Client: My target is HypA, a hydrogenase maturation factor from Eubacteriales: MHELPVVLDIIRVMDEEAEKNKIKKINKISLVIGELSSIIDESVQMYFEVAAKGHPCEGADLVFEHRPAMLRCQSCGKKFPHTRDFQCPDCGGDSILIKGTGREFYILSFDGQ

My starting design is an antibody Fv, numbered sequentially along each chain: VH: EVQLVESGAEVKKPGSSVKVSCKASGYTSDVYIDHWVRQAPGQGLEWMGGILPPLDDTYYAQKFQGRVTITADESTSTAYMELSSLRSEDTAVYYCARMRFPPAFVIGVWGQGTTVTVSS VL: QSALTQPASVSGSLGQSVTISCTGTSSDFERLFYVSWYQQHPGKAPNLMIYEDKRASGVSNRFSGSKSGNTASLTISGLQAEDEADYYCSSLTLSDIYVFGGGTKLTVL

How does it sit?

Consultant: Every structure and binding change here is a computed prediction, not a measurement. Heavy CDR2 covers target M46, Y47 and V50, while heavy CDR3 reaches target L8, I11, A51 and H55. The light chain lies along the target's N-terminus and first helix, where light R31 forms a salt bridge with target D9.

Client: For the first round, does light T93P raise predicted binding?

Consultant: No, it lowers it. Light T93 only grazes target P5, yet with proline the complex has no reliable pose. Proline may distort light CDR3 by restricting its backbone.

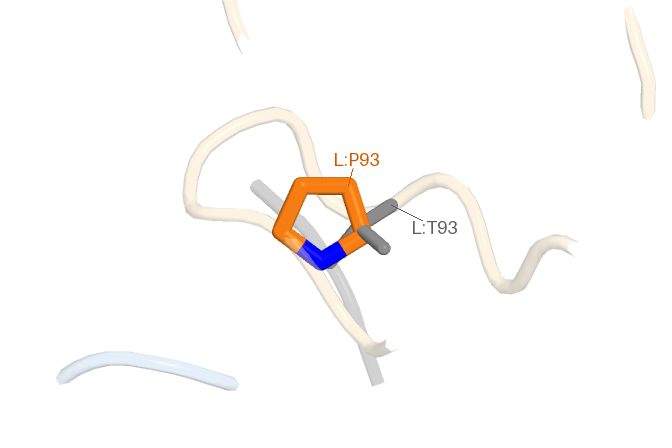
Light T93P, with the old side chain gray and the new orange; target residues, blue in these close-ups, are too distant to appear here. Here and below, any dashes link polar atoms that lie close in one sampled model; some don't hold up in repeat predictions, and the text doesn't count them.

Client: My colleague thinks light L94F weakens binding. Is that so?

Consultant: No, predicted binding is comparable. Leucine touches target M1 and shares a backbone hydrogen bond with H2; phenylalanine instead meets target P5 and V6, apparently an even trade.

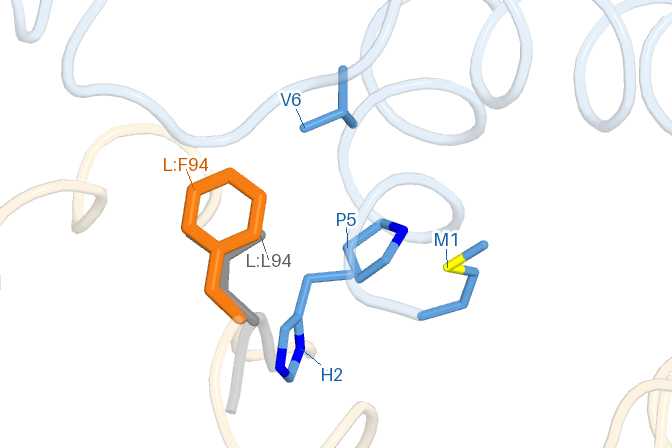
Light L94F beside target M1, H2, P5 and V6.

Client: Assume light D28A/F33N. Is binding predicted to drop?

Consultant: Yes, it is. Light D28 skims target R103 and light F33 rests against target P5 and D9, but the variant cannot be placed with confidence. Losing nonpolar cover on the helix may hurt, though neither swap is isolated.

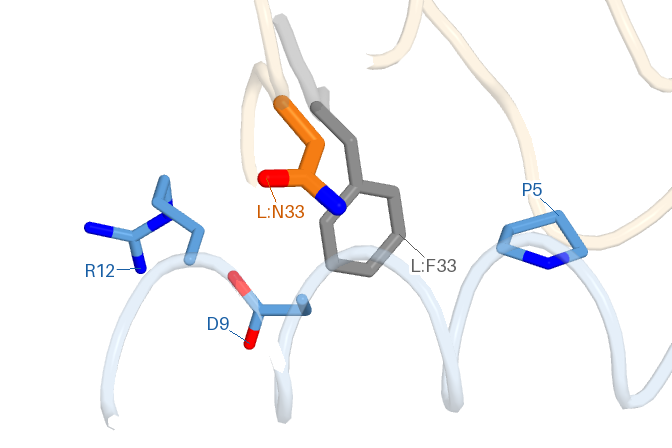
Light F33N, laid onto the earlier design's pose, near target P5, D9 and R12.

Client: Say whether light L94S/I97F raises binding.

Consultant: It does in the prediction, and this becomes the current lead. Serine gives up target M1 but keeps the backbone bond to H2. Phenylalanine retains target H2 and P5 and adds L4. The ring may fill that nonpolar patch better, but the gain belongs to the pair.

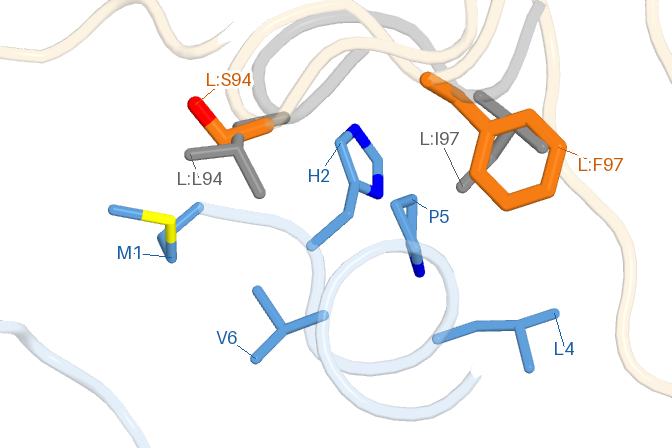
Light L94S/I97F with target M1, H2, L4, P5 and V6.

Client: Does heavy I33W/P54L/F105M bind more poorly than the current lead, as my colleague suspects?

Consultant: Yes, it is predicted to bind far more poorly. In the lead, heavy I33 brushes target L4 and L8, heavy P54 meets target V50, and heavy F105 covers target L8 and R12. The variant has no dependable pose. Crowding by tryptophan, a reshaped loop or the lost phenyl ring could each contribute.

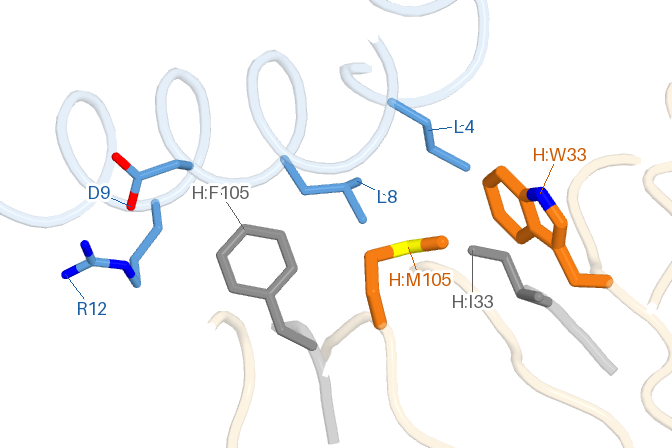
Heavy I33W/F105M near target L4, L8, D9 and R12.

Client: With heavy S29D and light L92I/S94L, would binding drop?

Consultant: No, it is predicted to stay level. Heavy D29 gains a backbone hydrogen bond to target K53, and light 92 still just skirts target P5 and L8. Light 94 exchanges its bond to target H2 for packing against P5 and V6. Gains and losses may cancel.

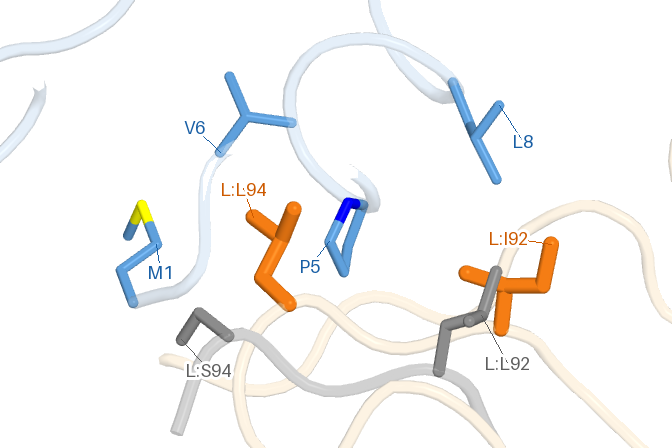
Light L92I/S94L beside target M1, P5, V6 and L8.

Client: Does heavy P102F raise binding?

Consultant: It does, by a large predicted margin, giving a new current lead. In the previous lead the proline has no steady contact, whereas phenylalanine lies against target G54 and H55. Neighboring heavy F101 also gains a backbone hydrogen bond to target H55. The broad ring plausibly seats heavy CDR3 against this target loop.

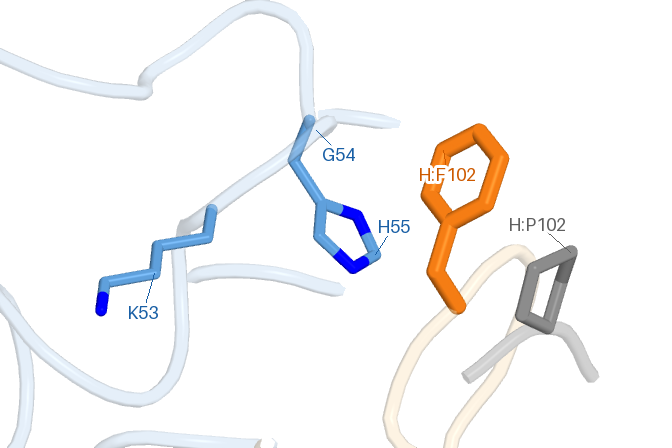
Heavy P102F with target K53, G54 and H55.

Client: My colleague expects weaker binding from light F33Y/Y34W. Your opinion?

Consultant: Predicted binding is comparable, so the lead stays. Light 33 adds target V6 to P5 and D9. Tryptophan keeps target R12, touches L8 and hydrogen-bonds to its backbone. However, heavy Y59 loses target L4 and heavy F101 loses target L8, perhaps offsetting this.

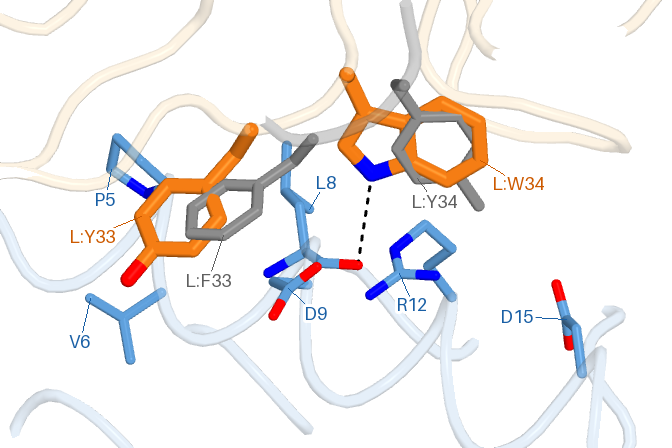
Light F33Y/Y34W along target P5, V6, L8, D9, R12 and D15.

Client: Suppose a round brings heavy F101H and light S94Y/F97V. Does predicted binding fall?

Consultant: No, it holds level. Histidine trades packing on target L8 and A51 for a hydrogen bond to the K53 backbone, and valine loses target L4. Tyrosine keeps the bond to target H2 and spreads over target M1, P5, V6, D9 and F105, which may compensate.

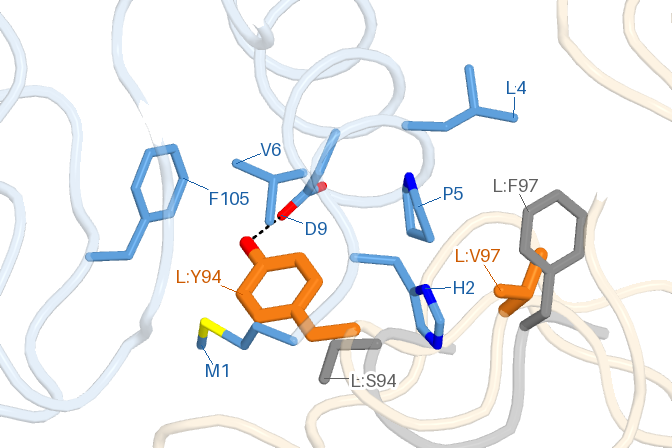
Light S94Y/F97V among target M1, H2, L4, P5, V6, D9 and F105.

Client: Say whether heavy F102R with light S94I/F97P raises binding.

Consultant: It doesn't; predicted binding falls. Arginine keeps target G54 but loses H55. Isoleucine meets target M1 and V6 without the H2 bond, and proline retains only a glancing contact with target P5. Removing both rings probably costs packing, though the effects cannot be separated.

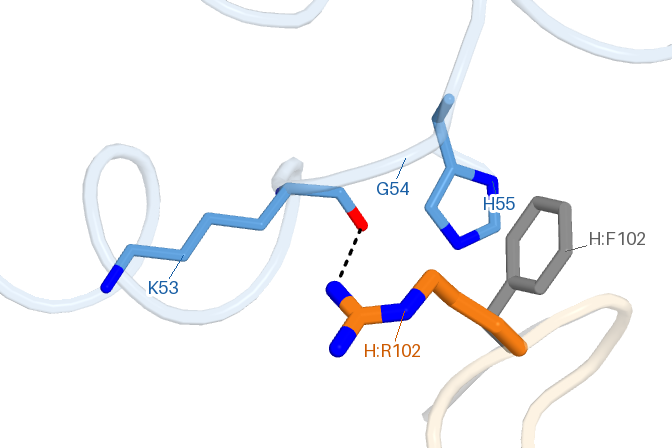
Heavy F102R beside target K53, G54 and H55.

Client: Is my colleague right that light S94F alone binds more poorly?

Consultant: No, modelled binding is similar. The backbone bond to target H2 gives way to contacts with P5, V6 and D9. Again, extra bulk here brings no net benefit.

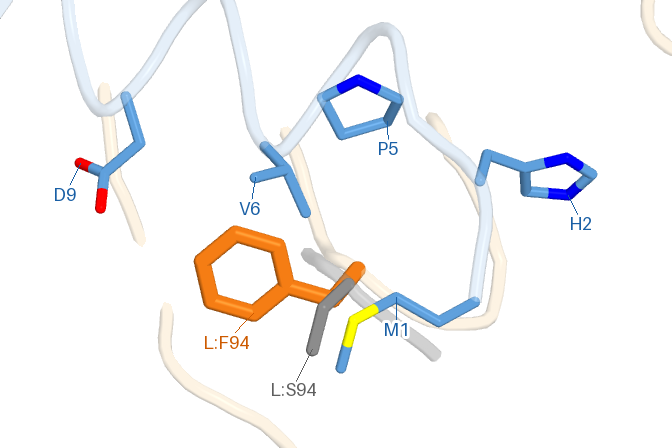
Light S94F with target M1, H2, P5, V6 and D9.

Client: Assume heavy P103S and light F29T. Is a drop predicted?

Consultant: Yes. The proline lightly touches target D15 and H55; serine gains a backbone hydrogen bond to that histidine, but heavy F102 loses its packing there. Light 29 has no steady contact either way, while light K67 ends up near the similarly charged target R12. A looser heavy CDR3 or that repulsion could be responsible.

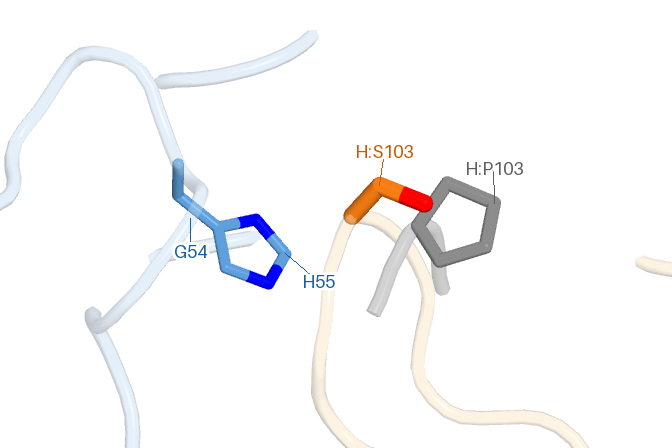
Heavy P103S near target G54 and H55.

Client: Does heavy F105Y raise binding?

Consultant: No, it is predicted to lower it. Both rings contact target L8, I11 and H55, and tyrosine adds hydrogen bonds to target H55 and the A51 backbone. Heavy F101, though, loses target L8. The new bonds may not repay the cost of burying a hydroxyl and disturbing nearby packing.

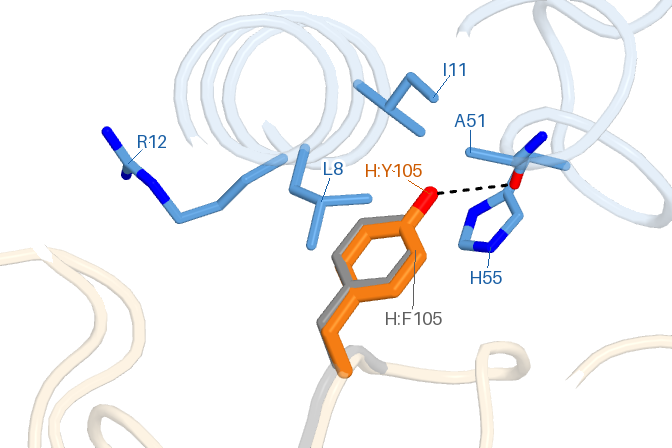
Heavy F105Y among target L8, I11, R12, A51 and H55.

Client: My colleague thinks light F29I/F33I/Y34I binds more poorly. Do you agree?

Consultant: No, it is predicted to bind more strongly and becomes the current lead. Light 29 still lacks steady contact, light 33 adds target V6 to P5 and D9, and light 34 keeps target R12. Elsewhere, light D28 gains a salt bridge with target K99, and light E52 settles against target R12. Smaller side chains may let these charges approach, but no single swap can take the credit.

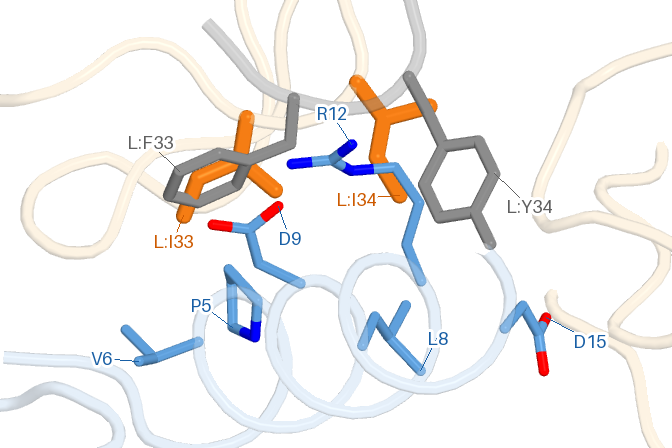
Light F33I/Y34I along target P5, V6, L8, D9, R12 and D15.

Client: If light I33Y is introduced, does predicted binding drop?

Consultant: No, it stays level, and isoleucine is kept. Both residues cover target P5, V6 and D9. The salt bridges from light R31 and E52 to target D9 and R12 disappear, so the contacts don't fully explain the tie.

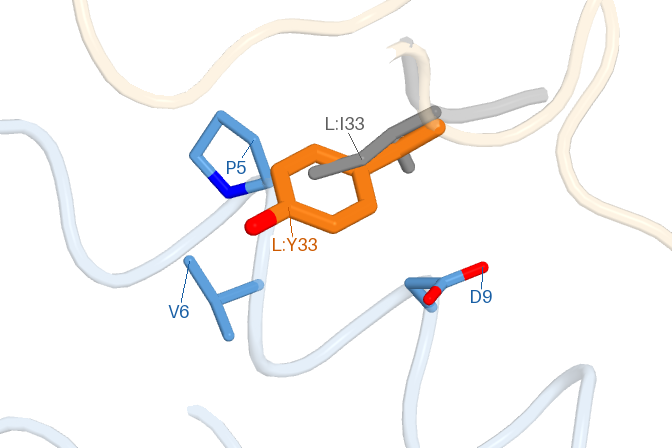
Light I33Y beside target P5, V6 and D9.

Client: Which design is best overall?

Consultant: The one carrying heavy P102F and light F29I/F33I/Y34I/L94S/I97F. It has a confidently modelled interface and is predicted to bind far better than the start: VH: EVQLVESGAEVKKPGSSVKVSCKASGYTSDVYIDHWVRQAPGQGLEWMGGILPPLDDTYYAQKFQGRVTITADESTSTAYMELSSLRSEDTAVYYCARMRFFPAFVIGVWGQGTTVTVSS VL: QSALTQPASVSGSLGQSVTISCTGTSSDIERLIIVSWYQQHPGKAPNLMIYEDKRASGVSNRFSGSKSGNTASLTISGLQAEDEADYYCSSLTSSDFYVFGGGTKLTVL

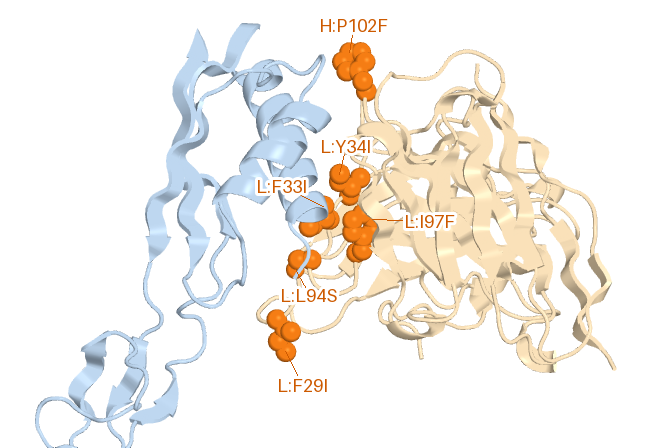
The final complex, with the target pale blue, the binder pale orange and side chains changed from the start as orange spheres.

Client: What does this target want from a binder?

Consultant: The predictions favor phenylalanine at heavy 102 against target G54 and H55, the clearest single gain, and phenylalanine over tyrosine at heavy 105 against target L8 and I11. Heavy L52, L55, D57 and Y59 surround target Y47, though no swap tests them.

On the light chain, they favor phenylalanine at 97 with serine at 94, over the target's N-terminus, and isoleucines at 29, 33 and 34 as a group. Light D28, R31 and E52 pair with target K99, D9 and R12. Light 94 tolerates varied sizes, and light 33 accepts isoleucine or an aromatic ring.

They disfavor proline at light 93, along with combinations that remove the rings at heavy 102 or 105, replace heavy P103, or put asparagine at light 33 or proline at light 97. Above all, they favor keeping heavy CDR3's nonpolar packing over adding hydrogen bonds for their own sake.